# Designing a nanobody against replication protein RepA

An arginine on one strand of the target offered a binder several things at once: a positive tip for acidic partners, a flat guanidinium group and long stem for rings to lie against, and scope for hydrogen bonds. The target was replication protein RepA from a Thermococci archaeon, possibly a single domain of it, and the binder was a nanobody (VHH).

Target sequence: MKRRRAAPREIGEIKANDVRVRLIGVVISRTGDGDLIIDDGTGQARIVGDEIPEVPLKAVVKVIGRVVQEDPPEIYAEIVKDISNINREYYKKLVKLRREVGV

Starting nanobody: DVQLQESGGGLVQAGGSLRLSCAASGSFREFDVMGWWRQAPGKEREFVARILRSGRTGLADSVKGRFTISIDSAENTLALQMNRLKPEDTAVYYCFAFAKRDYWGQGTQVTVSS

Here is the predicted structure of the unmutated complex.
């Protein structure tokens, strides 16, 4: 069974259309309600859901979910996965890219 | 297949109130997120409010303190209570619900006269 793939997105390019998206970003905050705030260098997004797993601050996460709000971005998470250990080279490239474009 | 139908729109003077309802043909317990978007003529659609299955709510900054979103379990309806309405709240209001599939209503017009 093939699921429709979530579109890879930078947070800054999330649009008004109802799209399942895949985001990768760094956890910069947790709210009192358990939501995550992630930052990918292009923006910050709030990750909501009823069963968000506990991930540490500064973890790199992959989020697959449905766009609830485009501005400020809010995503209802279907999947939140801590990928810090698996994708260290990707994370390093993301950080380096941010510095080179002045964000 | 689930259908969503909005009601409760209309014409109201600034400072007034309206209560929108969204009825679903299925149980609201099956939805992960429910909420409201709005669109004024010539503008992009705008998020208004959402409620999670757990009951946690979120509202756009432009409506915080004036609007309240809730579920009426007895009537199986999603409600948006809109108070202290302003002319800039004039729009077509759409109900949405996310589950395994996404569902949208047809929209209900809200017009706020100055």
């Amino acid at each position: 069974m093939k699921r429709r793939r979530a579109a890879p997105r930078e947070i800054g390019e999330i649009k008004a259309n109802d799209v399942r998206v895949r985001l990768i970003g760094v956890v910069i905050s947790r709210t009192g309600d358990g939501d995550l705030i992630i930052d990918d260098g292009t923006g910050q997004a709030r990750i909501v859901g009823d069963e968000i797993p506990e991930v540490p601050l500064k973890a790199v996460v992959k989020v697959i979910g449905r766009v609830v709000q485009e501005d400020p971005p809010e995503i209802y998470a279907e999947i939140v996965k801590d990928i810090s250990n698996i994708n260290r080279e990707y994370y390093k490239k993301l950080v380096k890219l941010r510095r080179e474009v002045g964000v | 297949d689930v259908q969503l139908q909005e009601s409760g729109g209309g014409l109201v003077q600034a400072g007034g109130s309206l209560r929108l309802s969204c009825a679903a043909s299925g149980s609201f317990r099956e939805f992960d997120v429910m909420g409201w978007w709005r669109q004024a003529p010539g503008k992009e659609r705008e998020f208004v409010a959402r409620i999670l299955r757990s009951g946690r709510t979120g509202l756009a900054d432009s409506v915080k303190g004036r609007f309240t979103i809730s579920i009426d379990s007895a009537e199986n309806t999603l409600a948006l209570q809109m108070n202290r309405l302003k002319p800039e709240d004039t729009a077509v209001y759409y109900c949405f619900a996310f589950a395994k599939r996404d569902y949208w209503g047809q929209g209900t017009q809200v017009t706020v006269s100055s």

Residues are numbered sequentially along each chain, without an antibody numbering scheme. However plausible they seem, all the structures and binding effects here were computed, and none was measured.

That arginine was target R66. At the start it formed salt bridges with binder D32 and D102 and touched binder F98. Binder V33 and L52 rested on target Y76, while binder R50 paired with target E74, and binder R56 with target D33 and D35. In each round, a script edited the working design, meaning the best one so far.

## Round 1: L52F/F98M

For the L52F/F98M variant, the predicted strength of binding shrank. Binder L52 in CDR2 had touched target V48 and Y76, and binder F98 in CDR3 had lain against target R66 and V68. Both positions stayed hydrophobic but changed shape, and no reliable pose emerged. Neither edit could be blamed alone, and the starting sequence remained the working design.

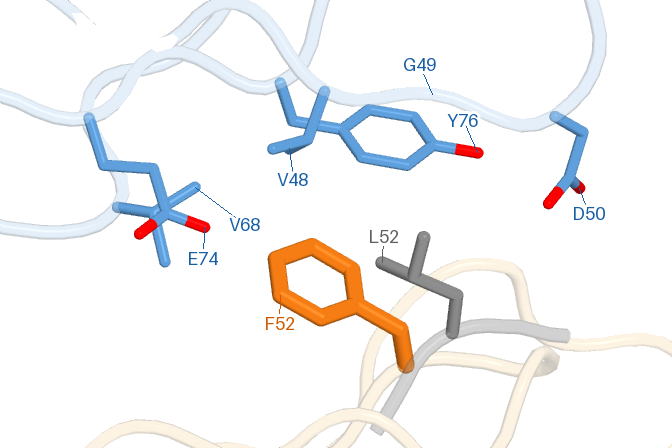
L52F near target V48, V68 and Y76, with the old side chain in gray, the new one in orange and target residues in blue. Each close-up shows one of several predicted models, with close polar atoms joined by dashes; only those that persist from model to model count as bonds in the text.

## Round 2: A99R

Relative to the working design, A99R made the nanobody a much better predicted binder, and it was carried forward. The backbone of binder A99 in CDR3 had hydrogen-bonded to target R66, whereas the arginine found no lasting partner.

Elsewhere, binder F96 settled against target R66, and the backbone of binder R53 bonded to target D50. Binder W37 traded its backbone hydrogen bond with target V68 for side-chain contact, and binder D32 lost its salt bridge to R66. The benefit was therefore probably indirect, arising from a resettled interface.

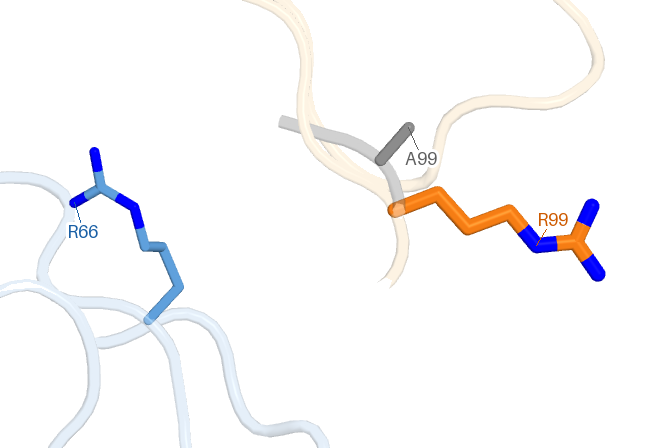
A99R beside target R66.

## Round 3: L52F

The L52F form was predicted to grip the target far less tightly, and was discarded. Binder L52 now sat against target G49, D50 and Y76; with phenylalanine there, the complex could not be placed with confidence. A rigid ring may have been too bulky for a space that suited leucine.

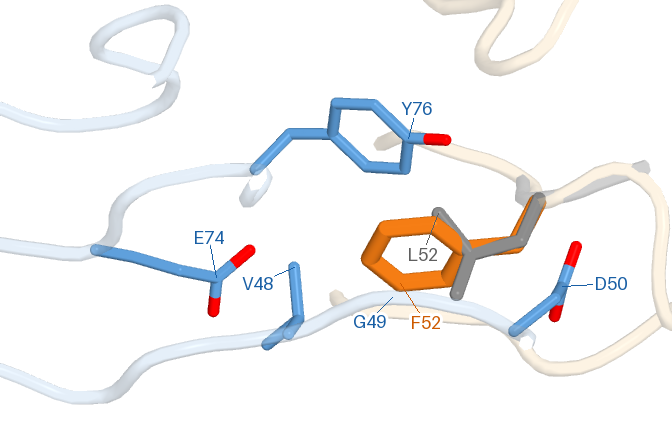
L52F laid onto the earlier pose, near target G49, D50 and Y76.

## Round 4: R56Y/F96D

Against the working design, R56Y/F96D was predicted to leave a much poorer binder. Binder R56 in CDR2 had formed salt bridges with target D35 and D50 and hydrogen bonds to the backbone of D33 and G49. Binder F96 in CDR3 had leaned on target R66. The pair removed a positive charge from an acidic patch and a ring from the arginine, and yielded no trustworthy pose. It was dropped.

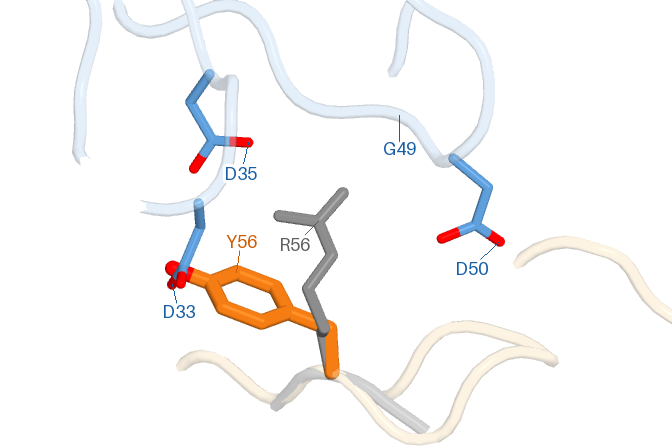
R56Y laid onto the earlier pose, among target D33, D35, G49 and D50.

## Round 5: R50K/D102E

The modelled interaction of R50K/D102E lost a great deal of strength, so the working design stood. Binder R50 in CDR2 had touched target V68 and paired with E74, while binder D102 in CDR3 had paired with target R66. Both charges were conserved, yet the pose became uncertain. Reach and geometry apparently mattered at one or both positions.

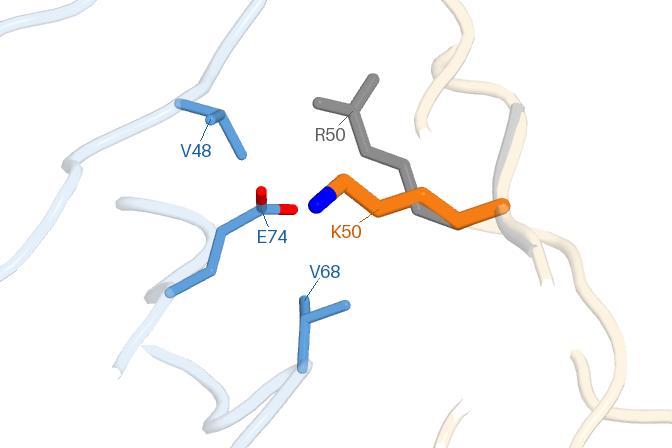
R50K laid onto the earlier pose, near target V48, V68 and E74.

## Round 6: F98M

With F98M, affinity was expected to decrease sharply, and the edit was not kept. Binder F98 had spanned target R66, Y76 and E78. Methionine reached R66 and Y76 but missed E78, and the pose shifted, parting binder F47 from target V68 and binder F96 from R66. A flat ring seemed to brace this region better than a flexible chain.

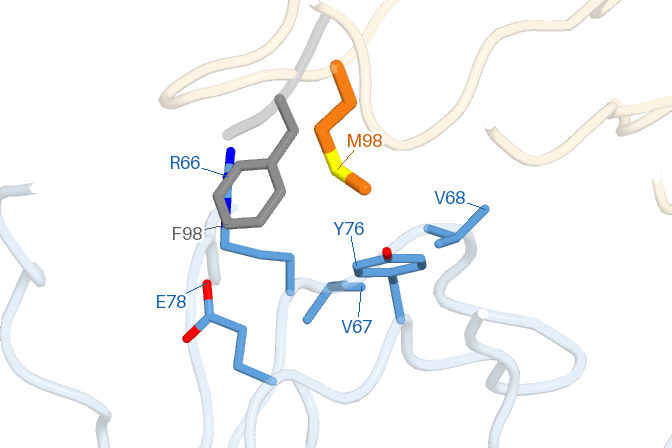
F98M among target R66, Y76 and E78.

## Round 7: L52N/R56F

For L52N/R56F, the computed strength of binding fell steeply. The nanobody adopted a different pose, in which binder N52 hydrogen-bonded to target Q69 and binder F56 lay against it. These contacts apparently did not replace those of L52 with target Y76 and of R56 with the target's aspartates. The variant was set aside.

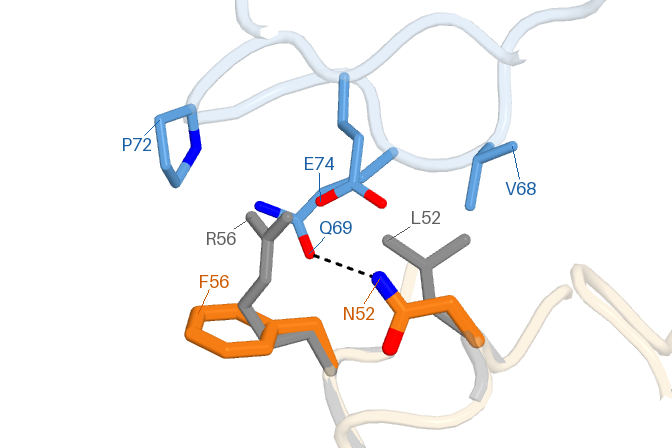
L52N/R56F near target V68, Q69, P72 and E74, with the old binder laid onto the new pose.

## Round 8: S54K/F98R

S54K/F98R made the nanobody a far poorer predicted binder than the working design, and was rejected. Binder S54 in CDR2 had hydrogen-bonded to target D50 through both backbone and hydroxyl. Lysine removed that hydroxyl, and arginine replaced the ring at binder position 98 with a positive charge, potentially beside target R66. Either could have hurt, but no dependable pose was available to tell.

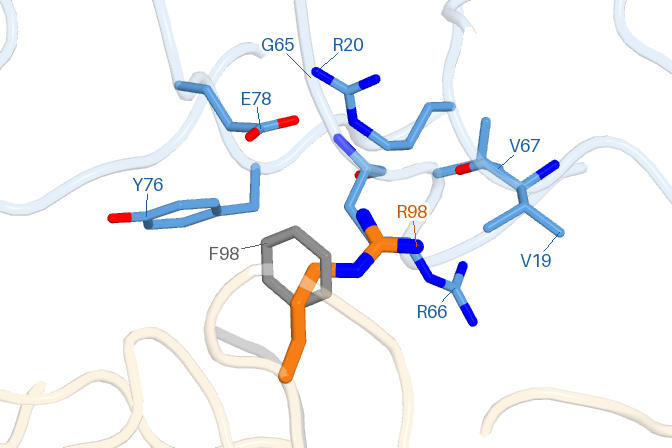
F98R laid onto the earlier pose, near target R20, R66, Y76 and E78.

## Round 9: R50W/L52R

The R50W/L52R form held the target much more weakly in the prediction, and went no further. Tryptophan could not reproduce the salt bridge from binder R50 to target E74, and arginine put a long, charged chain where binder L52 had met target Y76. With the pose unresolved, the two effects could not be separated.

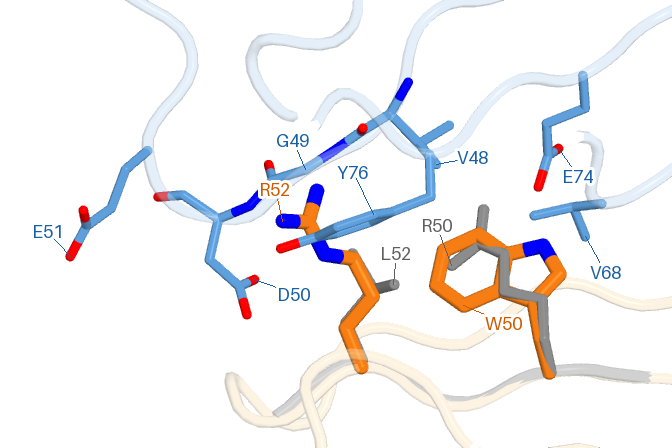
R50W/L52R laid onto the earlier pose, near target D50, V68, E74 and Y76.

## Round 10: K100P

K100P was predicted to leave a much weaker binder, and the working design stayed. Binder K100 in CDR3 had only grazed target R20. Proline gained a backbone hydrogen bond to target R66, but binder W37 lost contact with target V68, and the backbones of binder R53 and S54 let go of target D50. Constraining CDR3 may have disturbed the fit farther away.

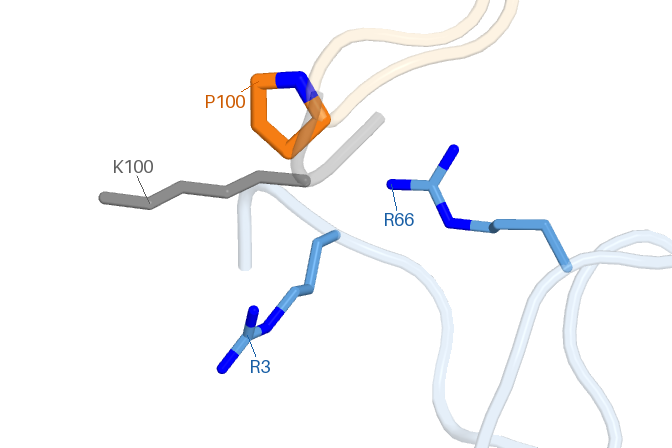
K100P near target R3 and R66.

## Round 11: L52P/F96D

The predicted interaction of L52P/F96D lost strength, and the pair was abandoned. In a different pose, binder P52 met target V68 and Q69 instead of G49, D50 and Y76. Binder D96 formed a salt bridge with target R66, where the phenylalanine had rested. An attractive charge pair did not guarantee a better interface overall.

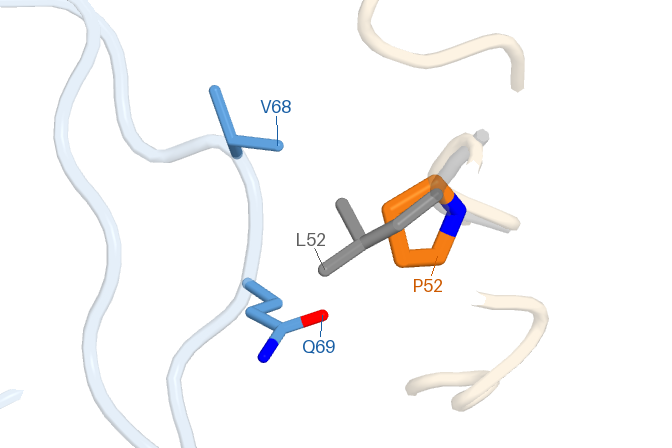
L52P near target V68 and Q69, with the old binder laid onto the new pose.

## Round 12: R53F/S54I

With R53F/S54I, expected affinity dropped greatly, leaving the working design in place. Binder R53 and S54 in CDR2 had both hydrogen-bonded to target D50, and the variant had no convincing pose. Hydrophobic side chains plausibly suited this acidic loop badly, particularly a branched isoleucine in place of the serine hydroxyl.

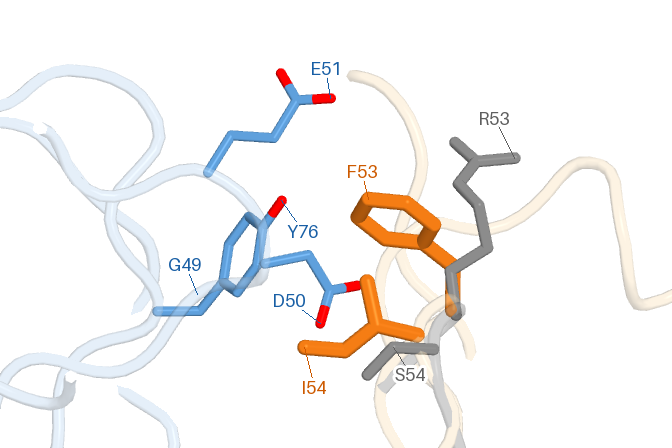
R53F/S54I laid onto the earlier pose, near target G49, D50 and E51.

## Round 13: F98Y/K100G

For F98Y/K100G, the predicted strength of binding grew, and both edits joined A99R in the working design. Binder Y98 kept the ring's contacts with target R66, Y76 and E78 and added a hydrogen bond to E78. Binder G100 merely brushed target R3, R4 and E78, where the lysine had brushed R20. The new hydroxyl offered one explanation, and removing a positive charge near target arginines offered another; neither edit was tested alone.

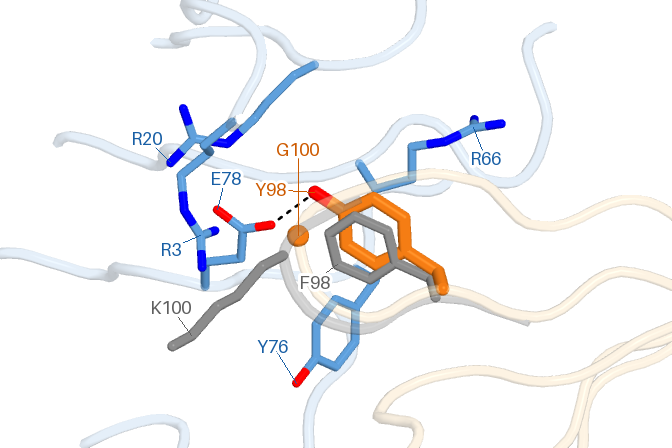
F98Y/K100G near target R3, R20, R66, Y76 and E78.

## Round 14: R53F/R101Y

Relative to the new working design, R53F/R101Y gave a poorer predicted binder and was not retained. Binder F53 preserved the backbone hydrogen bond to target D50. Binder Y101 in CDR3 reached target M1 and K2, whereas R101 had lacked a stable contact. These contacts did not explain the decline.

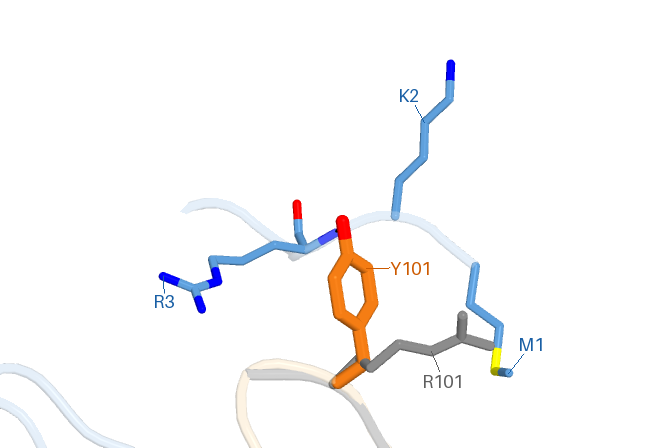
R101Y beside target M1, K2 and R3.

## Round 15: R56S

The R56S form was computed to grip the target less tightly, so the arginine stayed. Binder R56 had touched target D33, bonded to the backbone of D33 and G49, and paired with D35. Serine, short and neutral, made no persistent contact. Binder L52 picked up target V48, apparently too little compensation in this design.

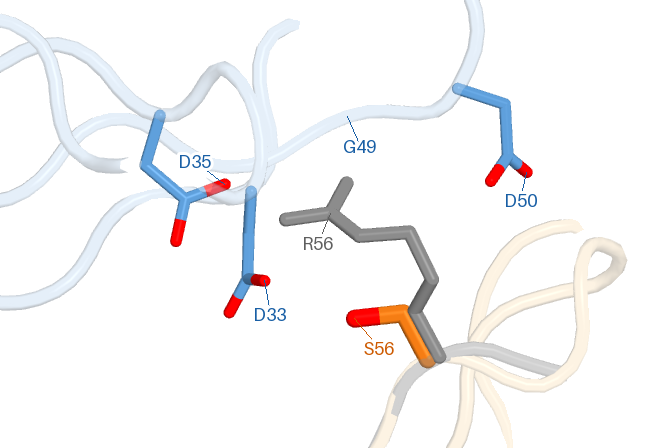
R56S near target D33, D35, G49 and D50.

## Round 16: F96Y

Against the working design, F96Y was predicted to leave a poorer binder, and was discarded. Binder F96 had rested its ring on target R66; tyrosine hydrogen-bonded to that arginine instead. The ring contact was perhaps worth more than the polar bond, which had to compete with water.

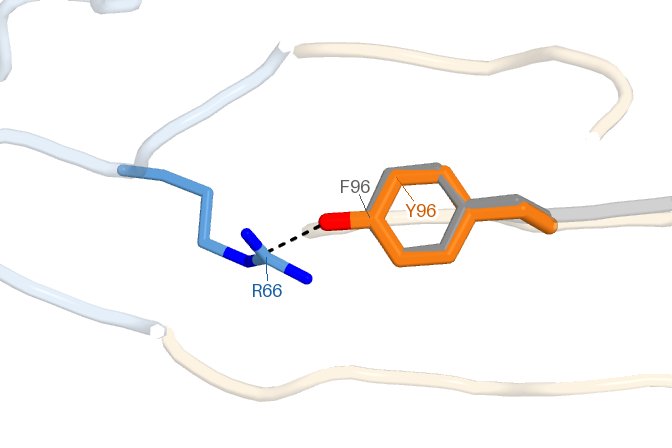
F96Y beside target R66.

## Round 17: S54R/D102W

The modelled interaction of S54R/D102W weakened greatly, and the working design was unchanged. The edits removed the hydroxyl that binder S54 offered target D50 and the charge that binder D102 offered target R66. No credible pose remained. Both replacements were much larger, so crowding may have added to the loss of polar partners.

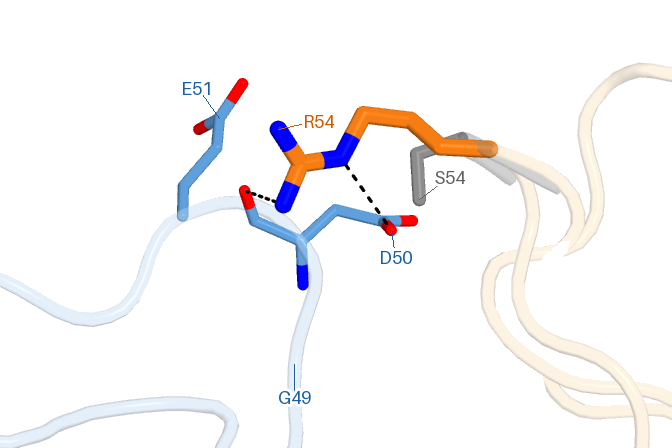
S54R laid onto the earlier pose, near target G49, D50 and E51.

## Round 18: V33L/R101L

With V33L/R101L, affinity was expected to increase, and both edits entered the working design. Binder L33 in CDR1 lay against target Y76, as valine had. Binder L101 touched target K2, where the arginine had found no regular partner, while binder R50 lost contact with target V68. Leucine may have fitted Y76 more snugly, or losing a charge may have eased repulsion from the target's basic N-terminus. Their shares could not be separated.

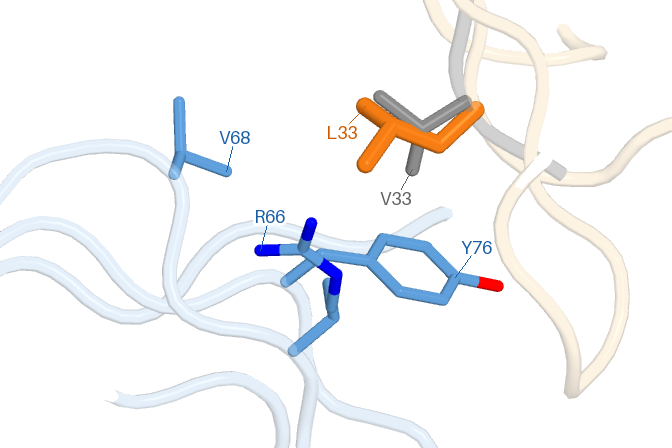
V33L near target R66, V68 and Y76.

## Round 19: R56S

For R56S in this background, the predicted strength of binding stayed about the same, and the working design was kept. Serine again gave up the arginine's contacts, here with target D33, D35, G49 and D50. This time binder L33 reached target R66, binder L101 touched target R3, and binder G100 made a backbone-to-backbone hydrogen bond with target R4. These gains may have offset the loss, suggesting that the value of R56 depended on the rest of the interface.

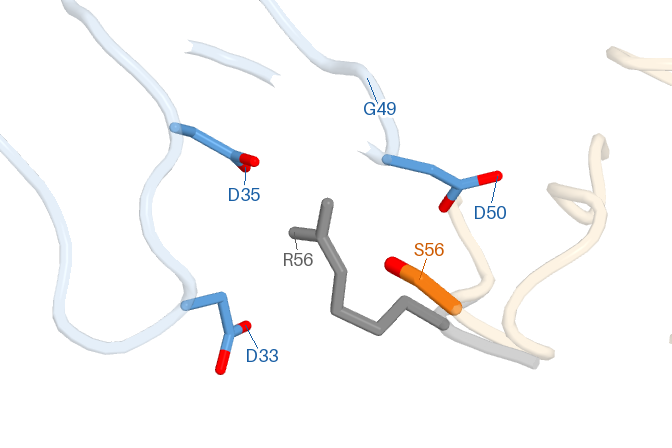
R56S beside target D33, D35, G49 and D50.

## What this target wants from a binder

The best design came from round 18 and carried V33L/F98Y/A99R/K100G/R101L. It had a confidently modelled interface and was predicted to bind far better than the start.

Final nanobody: DVQLQESGGGLVQAGGSLRLSCAASGSFREFDLMGWWRQAPGKEREFVARILRSGRTGLADSVKGRFTISIDSAENTLALQMNRLKPEDTAVYYCFAYRGLDYWGQGTQVTVSS

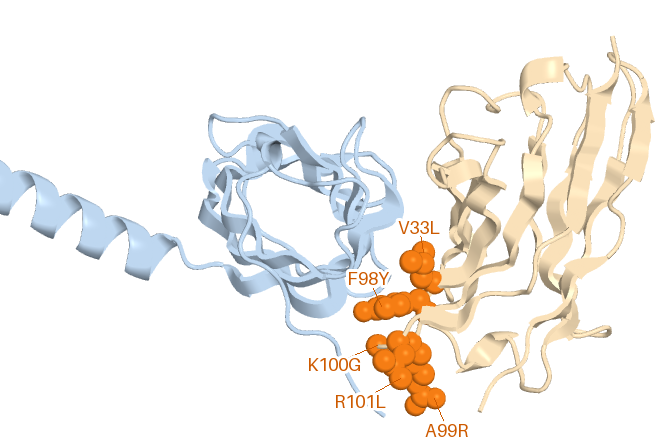
The final complex, with the target in pale blue, the binder in pale orange and side chains that differ from the start as orange spheres.

Around target R66, the predictions favored phenylalanine at binder position 96, an aromatic ring at 98 and aspartate at 102. Tyrosine at 98 also bonded to target E78. Arginine at 99 brought a large predicted gain without a steady contact of its own. Glycine at 100 and leucine at 101, near the basic N-terminus, were favored only as members of paired edits.

Target Y76 was best served by leucines at binder positions 33 and 52, while framework W37 and F47 covered target V68. The acidic residues were matched by binder R50 for target E74, a small hydroxyl at 54 for target D50, and R56 for D35 and D50, although R56 proved dispensable in the final background.

The predictions argued against phenylalanine at binder position 52, tyrosine at 96, methionine at 98 and proline at 100. Replacing R50, S54 or D102 also fared badly, though always alongside another edit. Overall, they favored preserving the fit of CDR2 and the rings against target R66 over gaining a hydrogen bond or salt bridge at their expense.